Shaping a minibinder against the toxin RelE

A proline sits in a loop at one side of the binding site on RelE, the addiction module toxin from Fusobacterium necrophorum. The site continues across strands that mix aliphatic and charged side chains, and takes in a short helix and tail bearing aromatic rings. The binder is a helical protein of 91 residues.

Target sequence: MIKIRYNKQSSKFFKQHQAVKNKFIANLKAFYLEENANVDIKRLQTPIELYRMRIGKYRVIYSIEKNTLILISVEKADTRRDIYKNFP

Starting binder: MFEEIQRKIEEIKAIEDPREAYERIIELYAMHVDQSGDVMADLRRKIRRSRSGRKRRKYERMFRWFRRMFREKKRQQDRLARRILRRLAEQ

Predicted starting complex, target first:
């Protein structure tokens, strides 16, 4: 079993979005325990070791420390495409 | 987007508690890096689907501009993240 630490933001989000939590846990098992490469997880190119899992329109950001997954945030994909309107 | 990211970078710089700053910059990375990837992927699709050389060149300019802005803000975030990590190590 993968040990998961939830922070305040992720706990609140998953309490309101149980289906996303269930998919998140299933994807973790598929990727880390079953080595299934079809799960959309990537390491961000950042000084802090961060990983991003894509679940539908949501992105889960987490880190890993000594076999414990530390959940950091769950973000919804930005639909604000208005920046194209202000392009010089 | 980039104005909001810049504002949050400045807010994080002012945080005295490095543990709080750490949590805030991670949230900013989550917002910024993934969303920018979606925008750039969308621009790449528009370039591929352009039938007009004029329209294709317009999208290419938009992509290069967006990539430049993204890289600039990411460099700022990375410098700030490294500073926060150093402050945490000093505790």
């Amino acid at each position: 079993m993968i040990k998961i630490r939830y922070n305040k933001q992720s706990s609140k989000f998953f309490k309101q979005h149980q289906a996303v939590k269930n998919k998140f846990i299933a994807n973790l098992k598929a990727f880390y325990l079953e080595e299934n490469a079809n799960v959309d997880i990537k390491r961000l190119q950042t000084p802090i070791e961060l990983y991003r899992m894509r679940i539908g329109k949501y992105r889960v950001i987490y880190s890993i420390e000594k076999n414990t997954l530390i959940l950091i945030s769950v973000e919804k994909a930005d639909t604000r495409r208005d920046i194209y309107k202000n392009f010089p | 987007m980039f104005e909001e990211i810049q504002r949050k970078i400045e807010e994080i710089k002012a945080i005295e508690d490095p543990r709080e700053a750490y949590e805030r910059i991670i949230e900013l990375y989550a917002m910024h890096v993934d969303q920018s990837g979606d925008v750039m992927a969308d621009l790449r699709r528009k370039i591929r689907r352009s039938r007009s050389g004029r329209k294709r060149r317009k999208y290419e300019r938009m992509f290069r501009w967006f990539r430049r802005m993204f890289r600039e803000k990411k460099r700022q975030q990375d410098r700030l993240a490294r500073r926060i990590l150093r402050r945490l190590a000093e505790q």

At the start, the binder's second helix lies across the target's strands, while its third helix reaches both the loop around target P47 and the tail around target F87. Each round makes one change to the baseline, the best design so far. All structures and outcomes here are computational estimates, and none has been measured.

1. Binder Y29, in the second helix, rests against target T46 and L50. Is the Y29D variant going to bind the target worse? Yes, it is predicted to bind worse. The aspartate still meets T46 but no longer reaches L50. A short, charged side chain is probably a poor substitute for a ring that covers a leucine.

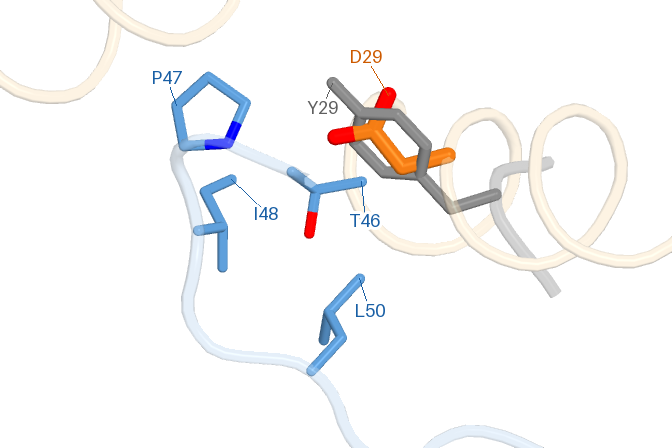
Y29D is shown near target T46, P47, I48 and L50, with the old side chain in gray, the new one in orange and target residues in blue. The close-ups each come from a single predicted structure, whose polar contacts are dashed; some don't hold up in repeat predictions, and the text doesn't count them.

2. Binder D78, in the third helix, lies against target P47. Is D78F a neutral change as far as binding goes? No, it is predicted to be highly detrimental. The variant cannot be placed on the target reliably, so there are no new contacts to read. Rings often stack well on proline, but this position may lack the room for one.

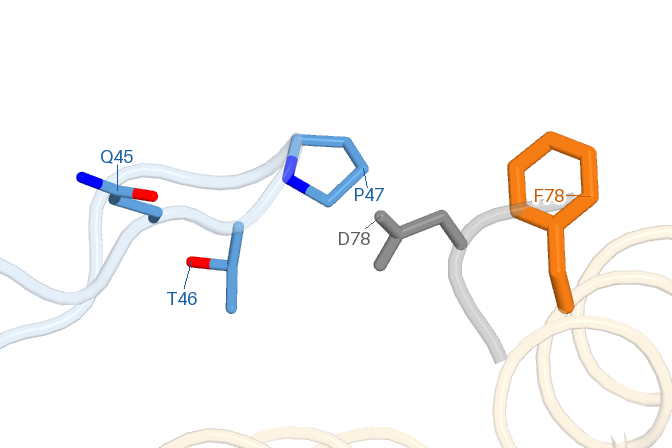
D78F is shown with target Q45, T46 and P47.

3. Binder Q35, in the second helix, touches the target's own D78. Would the binder bind better or worse after Q35M? Neither, it is expected to be similar. The methionine leans on target R80 instead, apparently trading one modest contact for another, and the baseline keeps its glutamine.

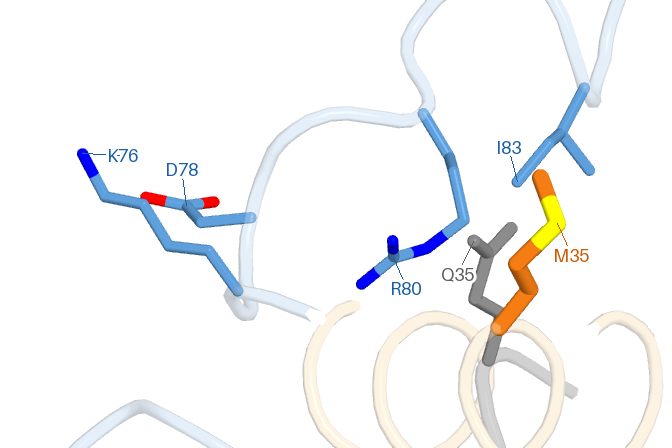
Q35M appears alongside target K76, D78, R80 and I83.

4. Binder V33, in the second helix, only grazes target L44. True or false: with V33M, the binder no longer binds as well as the baseline? False; it is predicted to bind about as well. The methionine finds no lasting partner. Elsewhere, binder Y22 gains a hydrogen bond to target E65, while some packing on target R52, Y84 and F87 disappears. These shifts may cancel out, and the change is not kept.

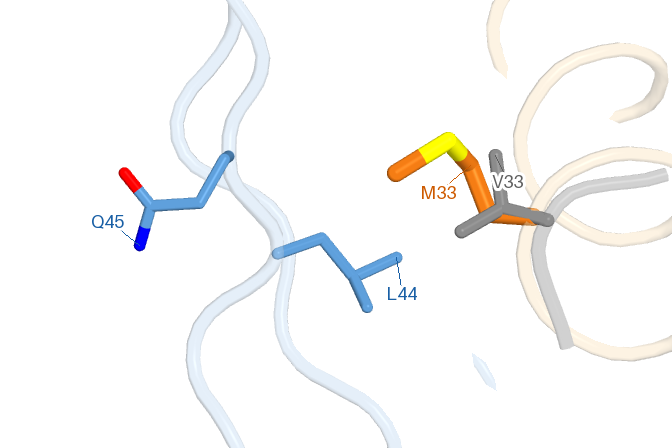
V33M is shown with target L44 and Q45.

5. Binder A30, in the second helix, sits against I61 on a target strand. Is the A30V variant going to bind worse? No, predicted binding is about equal. Valine touches the same isoleucine, which suggests that a slightly larger nonpolar group fits but adds little. The alanine stays.

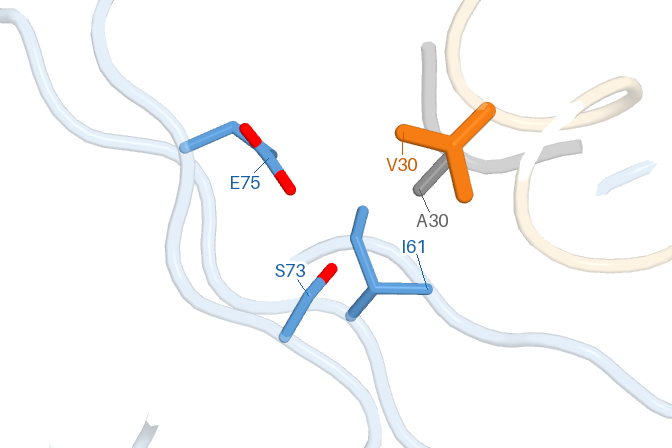
A30V appears with target I61, S73 and E75.

6. Binder L85, late in the third helix, covers target P47 and I48. Is L85E neutral for binding? No, it is computed to be detrimental. The glutamate just brushes I48, and binder A81 and R82 also lose their hold on P47. A charge facing this nonpolar patch probably loosens the end of the helix from the loop.

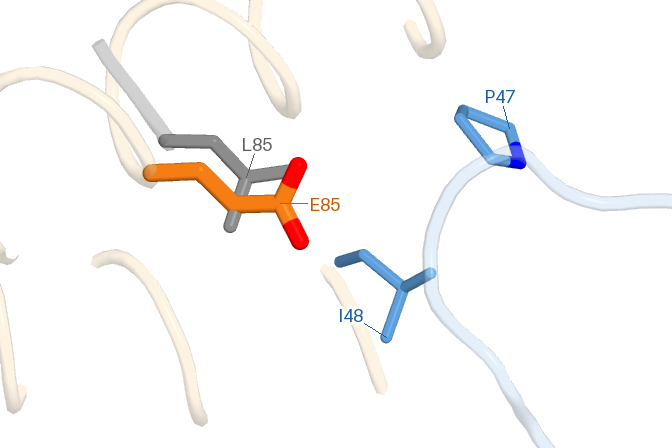
L85E is shown beside target P47 and I48.

7. Binder A30 offers target I61 only a methyl group. Would binding be better or worse after A30R? Worse, according to the prediction. The arginine reaches target S73 and forms a salt bridge with target E75, but it gives up I61, and binder R61 parts from target F87. Since valine is tolerated, the position seems to prefer a compact nonpolar group, whose loss the salt bridge does not repay.

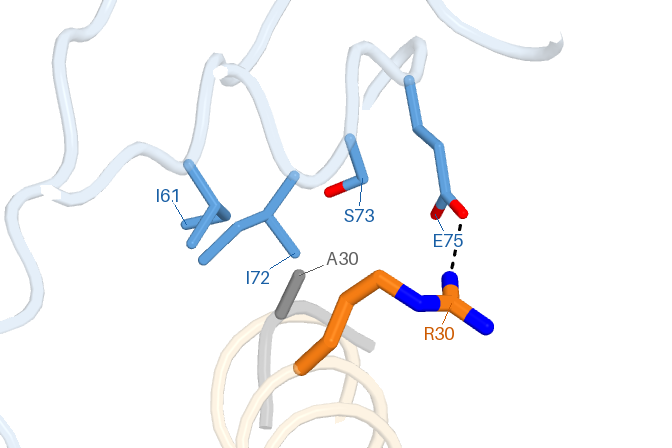
A30R is shown with target I61, I72, S73 and E75.

8. Binder D78 still sets its short, acidic side chain against target P47. True or false: with D78W, the binder falls short of the baseline? True, it is predicted to bind far less well. As with phenylalanine, no dependable arrangement of the complex emerges. Bulk may be the trouble, or the loss of the charge, and these two aromatic variants cannot separate the possibilities.

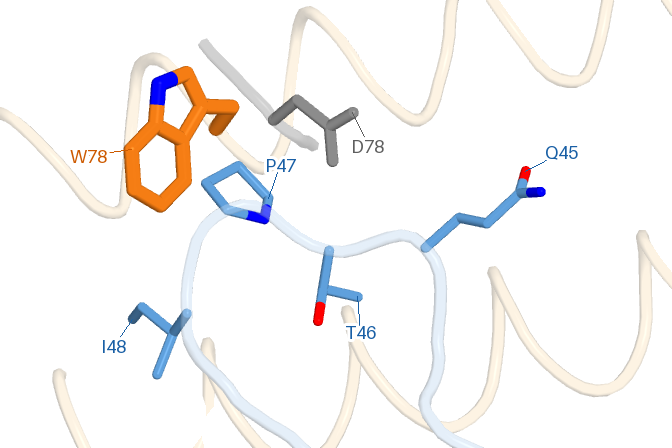
D78W appears with target Q45, T46, P47 and I48.

9. The ring of binder Y29 spans target T46 and L50. Is the Y29W variant going to bind worse? Yes, its modelled binding is worse. Tryptophan touches T46 and P47 of the target but leaves L50. Binder V33 gains contacts with the loop, yet the binder loses the salt bridge from D38 to target R59, the hydrogen bond from K74 to the target Q45 backbone, and the packing of A81 on target P47. Both replacements for Y29 abandon L50, which hints that this contact matters.

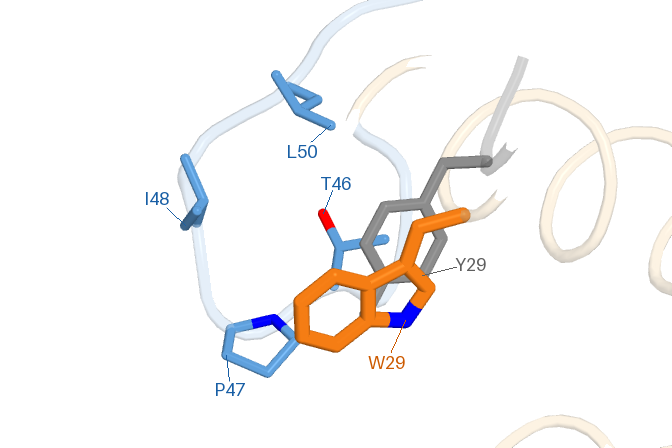
Y29W is shown with target T46, P47, I48 and L50.

10. Binder R61, in the third helix, lies along target F87. Is R61Y a neutral change? Yes, it is predicted to be neutral. The tyrosine settles on neighboring target P88, so either side chain seems able to give the tail some cover. The baseline retains arginine.

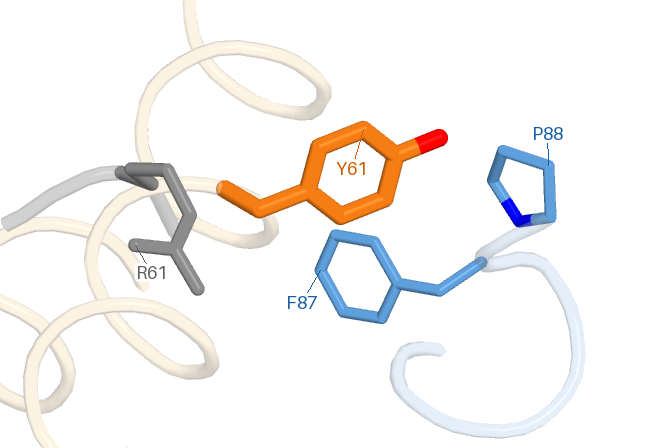
R61Y appears beside target F87 and P88.

11. Binder F66, in the third helix, contacts target I83. Would the binder do better or worse after F66W? Neither, its computed binding is similar. Tryptophan keeps the I83 contact, while binder K46 takes over from binder V39 against target Y84. The larger ring seems to fit without adding much, and it is not carried forward.

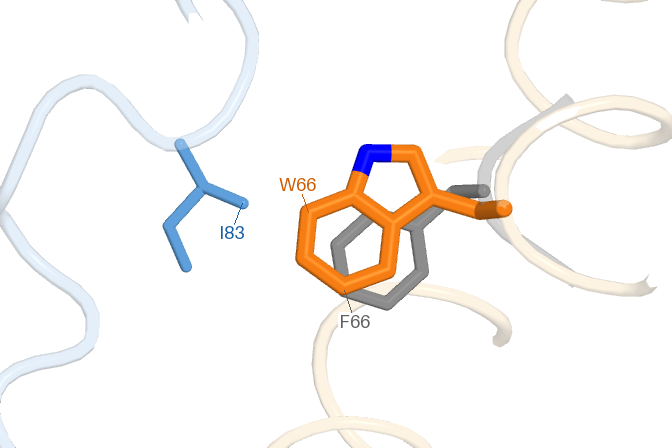
F66W is shown with target I83.

12. Binder G37, in the second helix, has no side chain and no consistent contact with the target. True or false: with G37E, the binder no longer binds as well as the baseline? False; it is now predicted to bind better. The glutamate forms a salt bridge with target K42. An acid plausibly suits these lysine- and arginine-rich strands, and replacing glycine may also steady the helix. G37E joins the baseline.

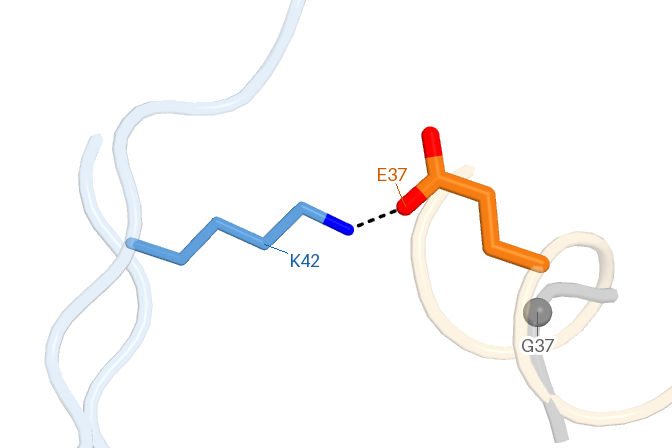
G37E appears with target K42.

13. In this baseline, binder W65 in the third helix spreads over target Y84, N86, F87 and P88. Is the W65Y variant going to bind worse? No, it is expected to bind about equally. The smaller ring keeps only F87 and P88, and the binder shifts on the target. Among other rearrangements, binder E37 replaces binder D34 in pairing with target R52, and binder E3 loses its hydrogen bond to target N86. Gains and losses may balance, and tryptophan stays.

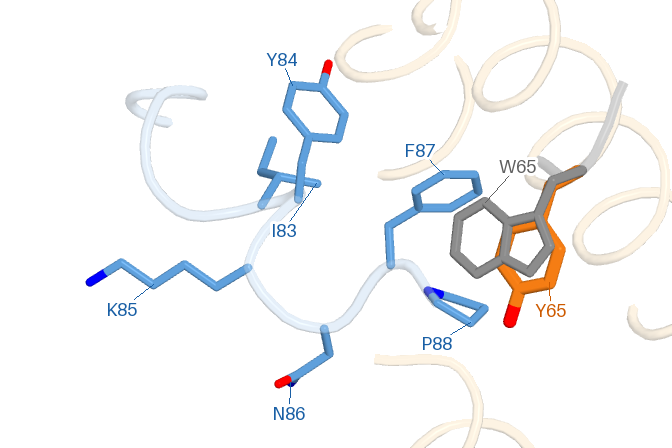
W65Y is shown with the target stretch from I83 to P88.

14. Binder I26, in the second helix, nestles among target I48, L50 and I72. Is I26K neutral as far as binding goes? No, it is predicted to be highly beneficial. Lysine keeps those contacts and adds a hydrogen bond to target S63 and a salt bridge with target E65. Its hydrocarbon stem probably does the isoleucine's job while its charged tip reaches polar partners beyond. Other contacts shift too, with binder D34 pairing with target K42 and binder E23 coming near the like-charged target E65. I26K is carried forward with G37E.

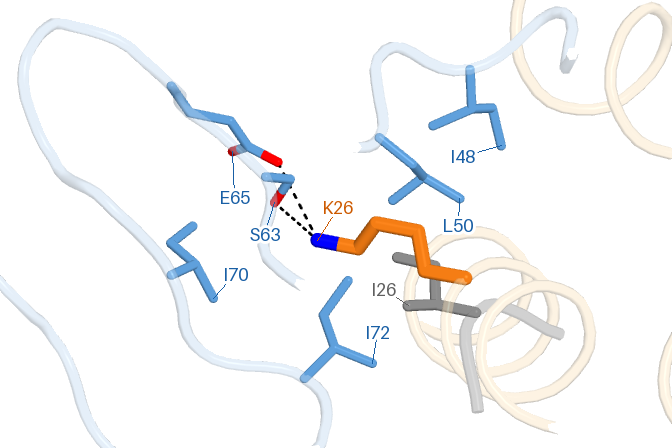
I26K appears among target I48, L50, S63, E65 and I72.

15. Binder M1, in the loop that begins the chain, makes only glancing contact with target R80 and I83. Would the binder bind better or worse after M1G? Better, the prediction says. Glycine itself hardly meets the target, but binder F2 now rests on target I83 and N86 and hydrogen bonds to N86 through its backbone. Removing the methionine may let this neighbor move in. Some contacts lapse, including the hydrogen bond from binder K26 to target S63, but M1G enters the baseline.

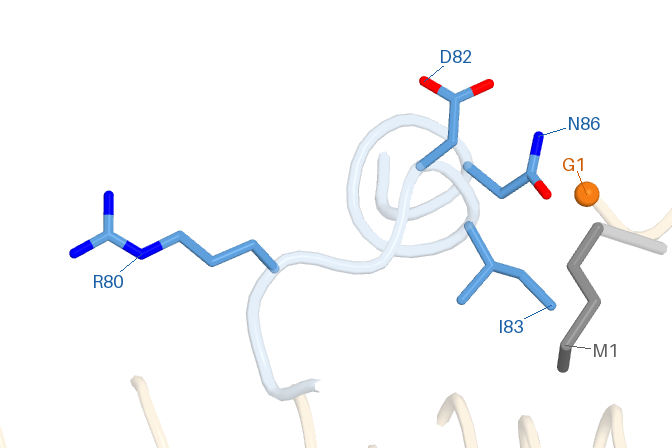
M1G is shown with target R80, D82, I83 and N86.

16. Binder Y22, in the second helix, touches target I48 and by now also hydrogen bonds to target E65. True or false: with Y22I, the binder no longer matches the baseline? True, it is predicted to bind less well. Isoleucine keeps the I48 contact but has no hydroxyl to offer E65. That loss is the likely cost, although binder V33 also moves from target I61 to L44, and binder E37 regains its bridge to target K42. Tyrosine stays.

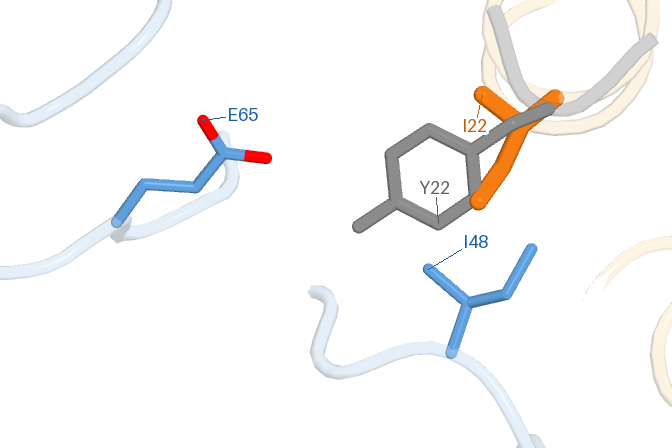
Y22I appears beside target I48 and E65.

The best design overall combines G37E, I26K and M1G, and it is predicted to bind far better than the start, with a confidently modelled interface.

Final binder: GFEEIQRKIEEIKAIEDPREAYERIKELYAMHVDQSEDVMADLRRKIRRSRSGRKRRKYERMFRWFRRMFREKKRQQDRLARRILRRLAEQ

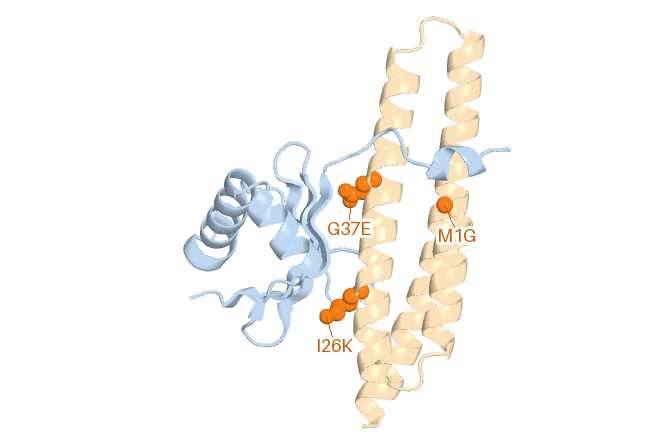
The whole final complex shows the target in pale blue and the binder in pale orange, with side chains that differ from the start as orange spheres.

Around target P47, I48 and L50, the predictions favor closely fitted packing, with tyrosine at binder position 29, aspartate at 78 and leucine at 85. Where this patch borders target E65, they favor side chains with a nonpolar body and a polar tip, namely binder K26 and Y22.

Across the strands, they favor a small nonpolar residue at binder position 30, over target I61, and acids further along the helix. In the final model, binder E37 pairs with target R52, R54 and R59, and binder D34 and D38 also engage R59. Target I83, Y84 and F87 are covered by binder V39, L43, M62, W65 and F66, with some freedom of ring size at 65 and 66. A glycine at the start of the binder appears to let its F2 join them.

The predictions argue against large aromatics at binder position 78, an acid at 85, arginine at 30, aspartate or tryptophan at 29, and isoleucine at 22. Added charge fares best where it finds an opposite charge and leaves the existing nonpolar packing intact.